Nanobody Design Against the Transcriptional Repressor MraZ

The target was the division/cell wall cluster transcriptional repressor MraZ, from Metamycoplasmataceae.

Target sequence: MFIGQFERSIDSKNRVVLPPSFKNDLGNIFYLTISSGKKLEIRNVQEFENFVDKIDQNNQLDPNIQKYKRFILARTIKVETDKLGRFLIPENFLKAIAIKKTISFVGMGRIIEIWASENLEMQLDELENDSTIDDLAAEMLKKGYKL

Starting nanobody, numbered sequentially along the chain: QVQLVESGGGLVQPGGSLRLSCAASGSNFSLLIMGWYRQAPGKQRELVAHINIDGSTNYADSVKGRFTISRDNAKNTVYLQMNSLKPEDTAVYYCNEVVLVPDPDSPDGKLVPLSWGQGTQVTVSS

Predicted starting complex, target first:
Amino acid sequence: MFIGQFERSIDSKNRVVLPPSFKNDLGNIFYLTISSGKKLEIRNVQEFENFVDKIDQNNQLDPNIQKYKRFILARTIKVETDKLGRFLIPENFLKAIAIKKTISFVGMGRIIEIWASENLEMQLDELENDSTIDDLAAEMLKKGYKL
Amino acid sequence: QVQLVESGGGLVQPGGSLRLSCAASGSNFSLLIMGWYRQAPGKQRELVAHINIDGSTNYADSVKGRFTISRDNAKNTVYLQMNSLKPEDTAVYYCNEVVLVPDPDSPDGKLVPLSWGQGTQVTVSS
Repeated sequence: MFIGQFERSIDSKNRVVLPPSFKNDLGNIFYLTISSGKKLEIRNVQEFENFVDKIDQNNQLDPNIQKYKRFILARTIKVETDKLGRFLIPENFLKAIAIKKTISFVGMGRIIEIWASENLEMQLDELENDSTIDDLAAEMLKKGYKL
Repeated sequence: QVQLVESGGGLVQPGGSLRLSCAASGSNFSLLIMGWYRQAPGKQRELVAHINIDGSTNYADSVKGRFTISRDNAKNTVYLQMNSLKPEDTAVYYCNEVVLVPDPDSPDGKLVPLSWGQGTQVTVSS
């Protein structure tokens, strides 16, 4: 289970240190995907297989399934950490998240997100306004979400 | 980890063709990046070609235009079609799953194999 937020620098060789608290559940080999919303997603091998298996349970001739599967698979790589716990983020992945200075890892339970740190800060600052997160929670409860 | 078995090597004359096959056992073959490496006598192993999850390919300069990597996910098999073979193509050829690792010399990283099998010998001589 991945939880917490960790800011990291990217070195001149596009290497990033994986947060130590994520090592055990992630392993040293994992999948990195460009997601929507200018973020990357990290899944361990089993979680990525489960993710694709769910997509594959649908009719593979459905154009919406084909679009979604292409969006995920064409934008995914399998990476391995080095002995210092660093992994590579390819340049086009960094461009996709509009990288500026640093990245932030965010544990999301079963997956890890990677954001350009400034983008994550803007998202979190907006939600920390006095009523914003409370209003969101109230609207979700009205629509039948479980909180 | 997937198990990989290479086949299809042999003796061929210069200018000839050969098709290597790599049978994979494992349900996750379609999610692997697959590569072919070779090791010529007295030389280090080198990546010859790789094929990505989405089917896109990349080749070493020494084989571009002559070699074609392909995959058949329904058969859990990757192929290397080798045309216009030259004596310098003589090597043991290895099929591998590859992953992207950091490289101290390049911000693009490098692909490395996760394991090495026995390989299949290709000999190009008259």

Every structure and outcome here is a computational prediction, and none comes from an assay.

1. We began with V99R in the nanobody's CDR3, where valine rested against target K78. The variant's predicted grip was far looser than before, and no reliable pose emerged. A long, positive side chain was probably unwelcome beside a lysine.

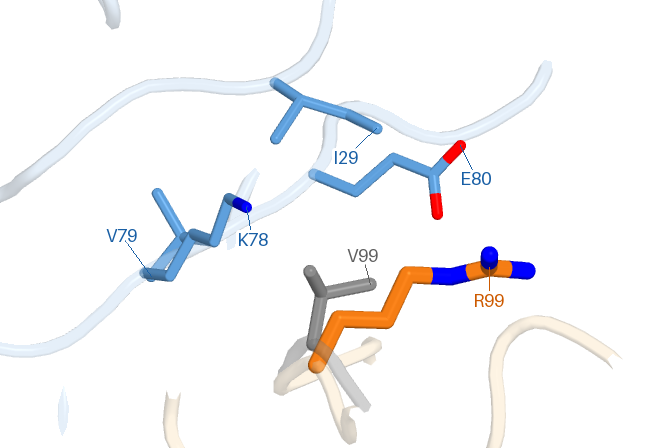
V99R near target I29, K78, V79 and E80, with the old side chain gray, the new one orange and target residues blue. The close-ups each come from a single predicted structure, whose polar contacts are dashed; the text follows the consensus of the predictions, so the two can differ.

2. Next came P104W, at a CDR3 proline that only grazed target K13 and R15. Owing to this substitution, the modelled complex weakened sharply and could not be placed with confidence. The proline may have mattered for loop shape, or tryptophan may have been too large.

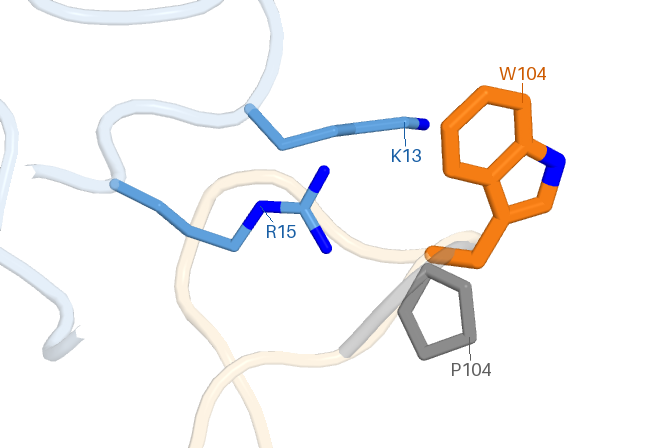
P104W near target K13 and R15.

3. L100T changed a CDR3 leucine that made backbone-to-backbone hydrogen bonds with target K78 and E80 while packing against V79 and L88. The takeaway: predicted binding deteriorated badly. No dependable pose remained, perhaps because short, polar threonine suited those hydrophobic strand residues poorly.

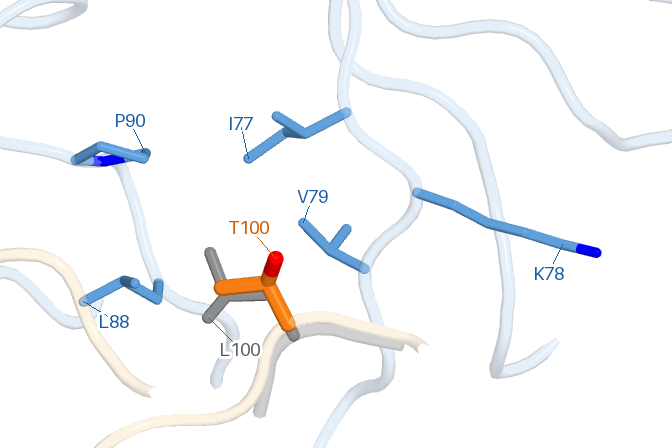
L100T near target I77, K78, V79, L88 and P90.

4. With D105S, we turned to a CDR3 aspartate that brushed target K13. Predicted affinity turned out about unchanged, so we kept the starting design. Serine brushed K13 too, suggesting that the negative charge had contributed little.

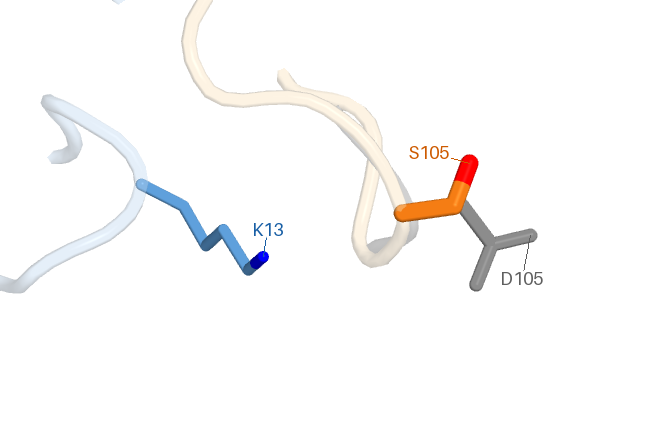
D105S near target K13.

5. Over in CDR1, N28L replaced an asparagine lying against E49 on a target helix. This variant's computed hold was much looser, with no trustworthy pose. A polar amide plausibly made a better neighbor for glutamate than leucine did.

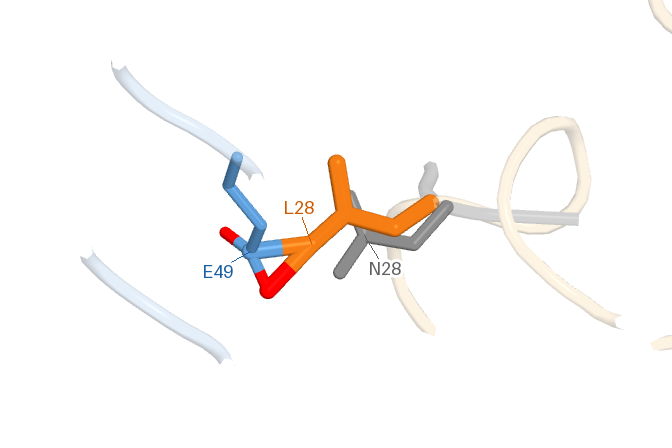
N28L near target E49.

6. In CDR2, D54W replaced an aspartate that sat against target A74. The complex was predicted to weaken greatly. The model found no convincing arrangement, possibly because an indole ring had no room so close to that helix.

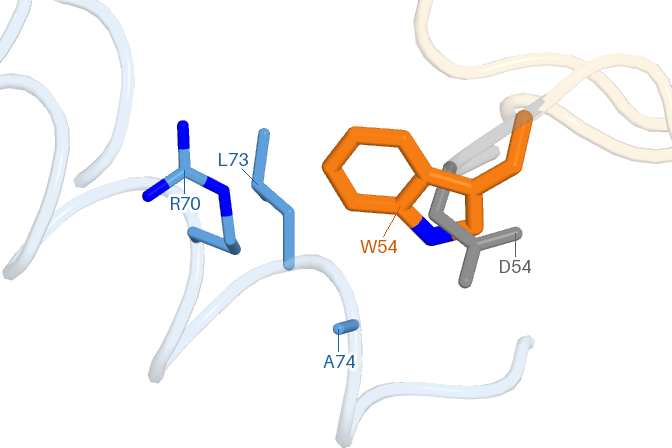
D54W near target R70, L73 and A74.

7. G109Y added a ring at a CDR3 glycine that scarcely reached target L88. Here, predicted binding deteriorated. Tyrosine packed against target I77, V79, L88 and P90 and hydrogen-bonded to the L88 backbone, while nanobody P102 and P104 also gained contacts. However, nanobody L100 lost its packing with L88, and P107 lost its hydrogen bond to target N14. The ring seemingly disturbed more useful interactions than it supplied.

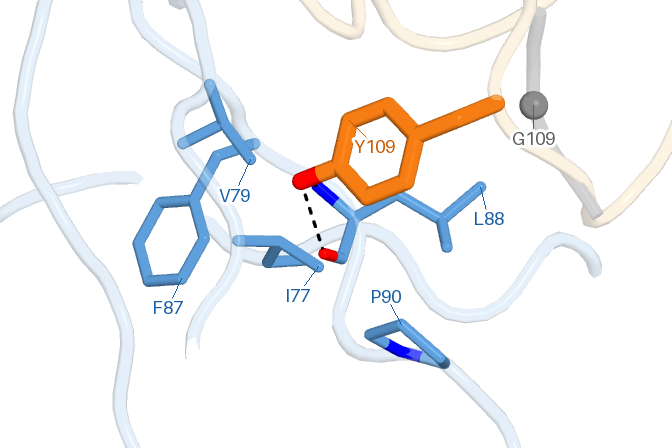
G109Y near target I77, V79, F87, L88 and P90.

8. Then came P102E, where a CDR3 proline nestled against target R15 and F87. Computed affinity turned out far lower, and the pose was uncertain. Although glutamate can pair with arginine, it probably could not replace proline's rigidity and nonpolar face.

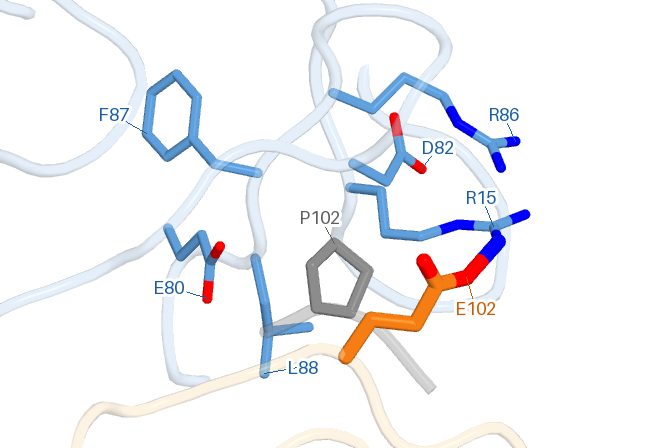
P102E near target R15, E80, D82, R86, F87 and L88.

9. L31Y altered a CDR1 leucine that packed against target F48, E49 and V52, with a backbone hydrogen bond to the target's own Y31. The predicted grip was far looser, and no credible pose appeared. An aromatic ring likely fitted this helix surface poorly.

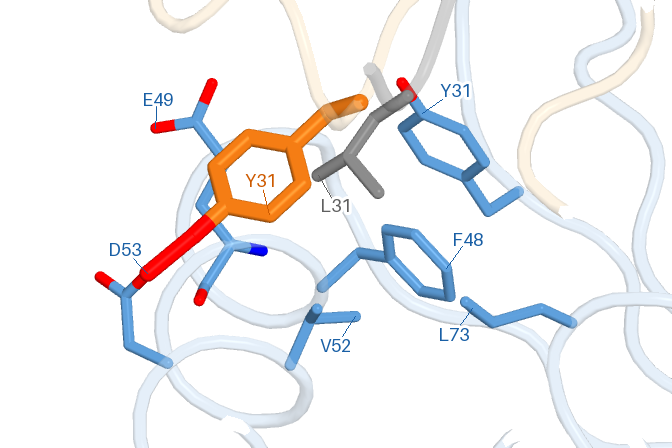
L31Y near target Y31, F48, E49, V52, D53 and L73.

10. I53L moved a side-chain branch in CDR2, where isoleucine touched target Y31 and L73. Owing to I53L, the modelled complex strengthened, and this design became the current lead. Leucine kept L73 and traded Y31 for T76. With size and hydrophobicity essentially the same, shape was the likely explanation.

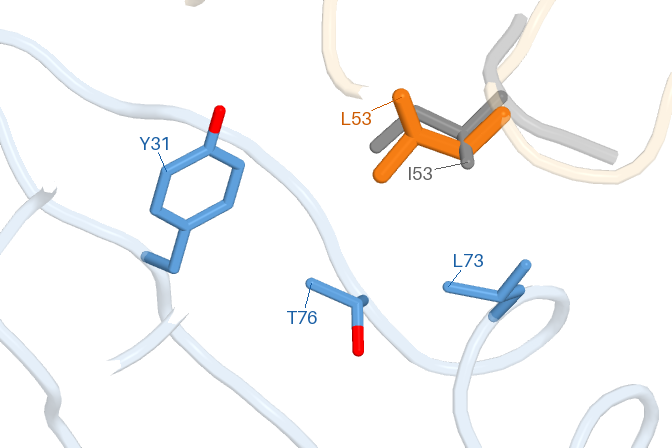
I53L near target Y31, L73 and T76.

11. On that background, L31F revisited the CDR1 leucine against target F48, E49 and V52. The takeaway: predicted binding deteriorated steeply. Phenylalanine kept the backbone bond to target Y31 and the E49 and V52 contacts but lost F48, while nanobody P104 gained a backbone hydrogen bond to target K13. Since tyrosine had also fared badly, the ring, more than the hydroxyl, looked responsible.

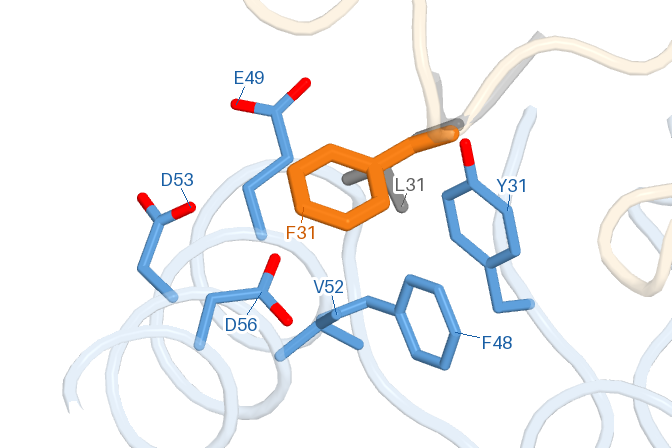
L31F near target Y31, F48, E49, V52, D53 and D56.

12. L100V shortened the CDR3 leucine that packed against target V79 and L88. Predicted affinity turned out lower. The backbone bonds to target K78 and E80 survived, but both packing contacts disappeared. Taken with the larger loss for threonine, this suggested that the position needed both reach and hydrophobicity.

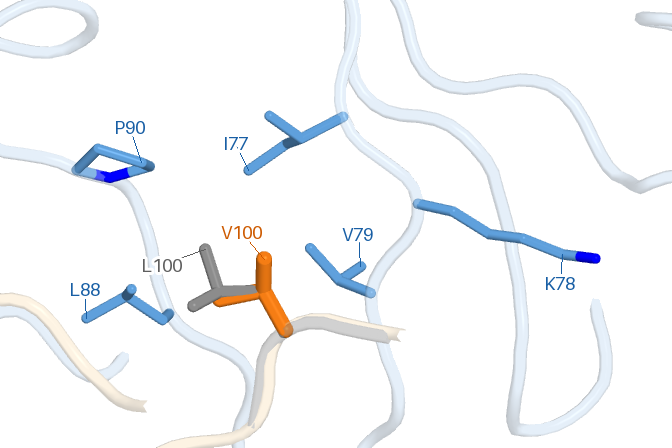
L100V near target I77, K78, V79, L88 and P90.

13. L53Y replaced the current lead's CDR2 leucine, which lay against target L73 and T76. The variant's modelled grip was much looser, without a reliable pose. A space that accepted isoleucine and leucine may have been too tight for tyrosine.

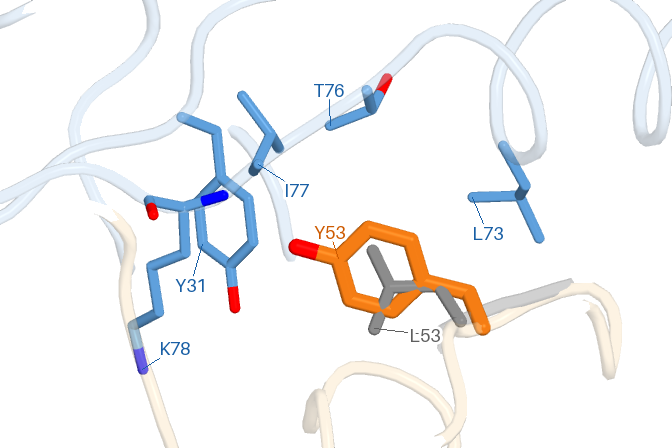
L53Y near target Y31, L73, T76, I77 and K78.

14. We then saw N28L on the current lead, where the asparagine only skimmed target E49 and D53. The computed complex weakened greatly. Leucine did pack against E49, so contacts alone did not explain the loss. Both backgrounds were consistent with a preference for a polar residue beside this acidic patch, or a role for asparagine in shaping CDR1.

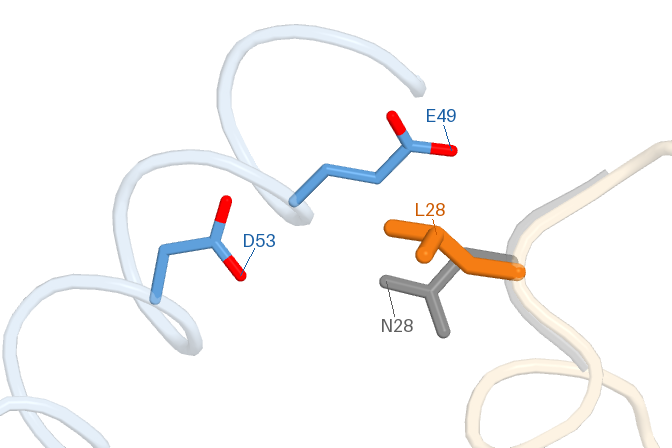
N28L near target E49 and D53.

15. L53F put phenylalanine in place of the leucine touching target L73 and T76. Predicted binding deteriorated severely, and the nanobody's placement was uncertain. Both aromatics had now lost to both aliphatic residues, pointing to a limit on size or shape.

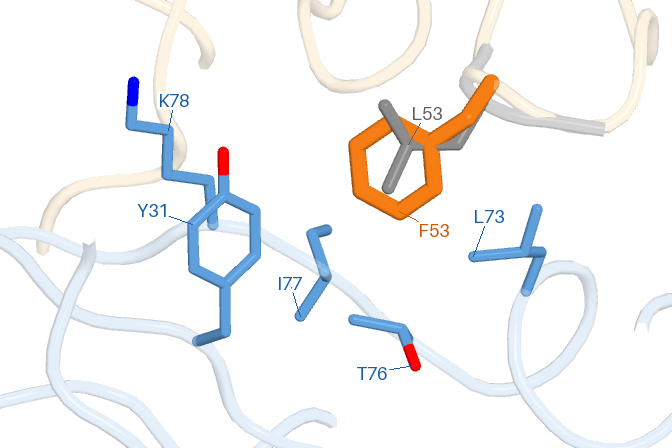
L53F near target Y31, L73, T76, I77 and K78.

16. V101S changed a CDR3 valine that had only glancing contact with target E80. Predicted affinity turned out higher, making I53L+V101S the current lead. Serine packed against E80 and hydrogen-bonded to it, while nanobody V99 gained contact with E80 and L100 with target P90. A small hydroxyl donor probably suited the glutamate better than a hydrocarbon had.

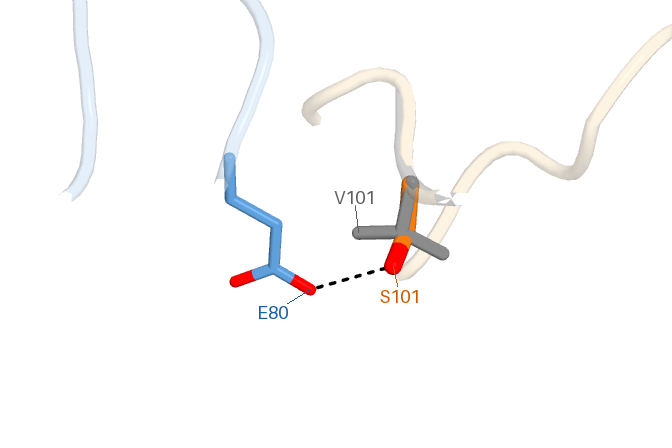
V101S near target E80.

17. L111W enlarged a CDR3 residue that had no persistent contact with the target. The predicted grip was tighter than before, and the substitution joined the current lead. Tryptophan made no steady contact either, and nanobody L100 lost its packing with target V79 and P90. The contacts did not explain the gain, though an effect on loop shape was possible.

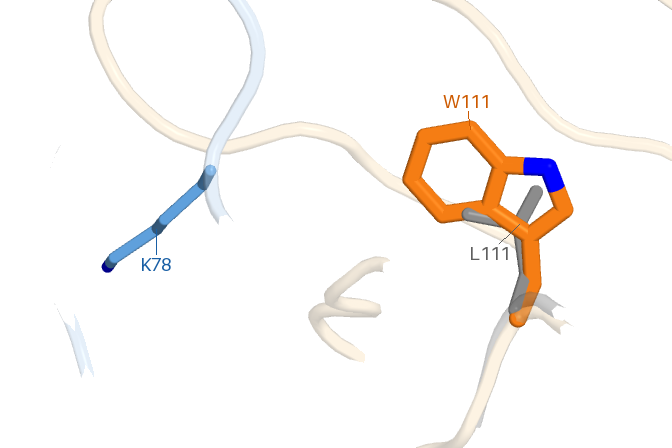
L111W with target K78.

18. D54G removed the CDR2 side chain that now rested against target L73 and A74. The modelled complex stayed about as stable as before, so we kept aspartate. Glycine only grazed those residues, while nanobody I33 gained contact with target K78 and L53 with target F48. Those gains may have offset the loss, and the position apparently tolerated shrinking far better than tryptophan's bulk.

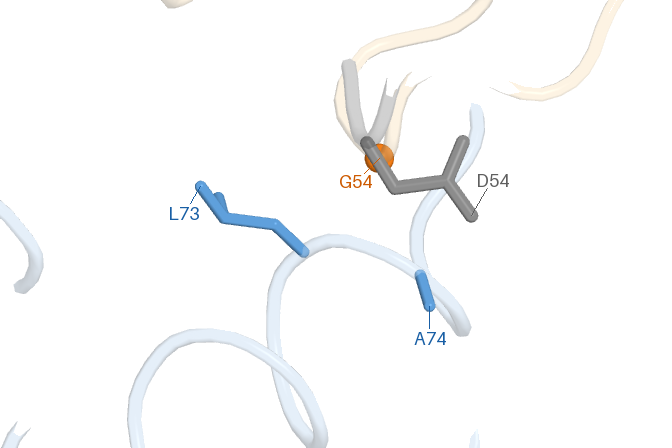
D54G near target L73 and A74.

The best design overall was I53L+V101S+L111W. It was predicted to bind far better than the starting nanobody, with a confidently modelled interface.

Final sequence: QVQLVESGGGLVQPGGSLRLSCAASGSNFSLLIMGWYRQAPGKQRELVAHINLDGSTNYADSVKGRFTISRDNAKNTVYLQMNSLKPEDTAVYYCNEVVLSPDPDSPDGKWVPLSWGQGTQVTVSS

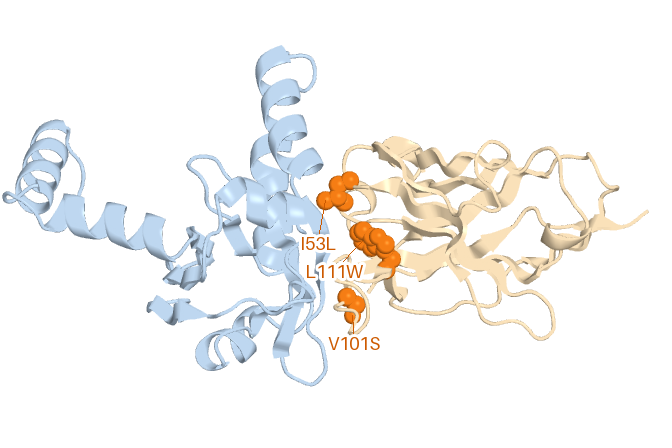
The whole final complex, with the target pale blue, the nanobody pale orange and side chains that differ from the start shown as orange spheres.

So what did this target want? Along its K78 to E80 strand, the predictions favored backbone pairing with nanobody L100, whose side chain reached target L88. Beside it, they favored valine over arginine at 99 and a small hydrogen-bond donor, S101, facing target E80. Nanobody P102 lay against target R15, D82 and F87, and was preferred to glutamate. Three other nanobody contacts persisted but were never varied: E97 in a salt bridge with K78, P107 against K13 and N14, and L114 against I29.

Against the target's helices, the predictions favored medium-sized aliphatic side chains, with L31 on F48, E49 and V52, and L53 on L73 and the nearby T76. Nanobody position 54 did best with aspartate or glycine, and tryptophan was favored at 111 for reasons that remained unclear.

The predictions argued against aromatic rings at nanobody positions 31, 53, 54, 104 and 109, against shortening L100, and against leucine at 28. Overall, they favored modest adjustments of shape and polarity at the contact surface over added bulk.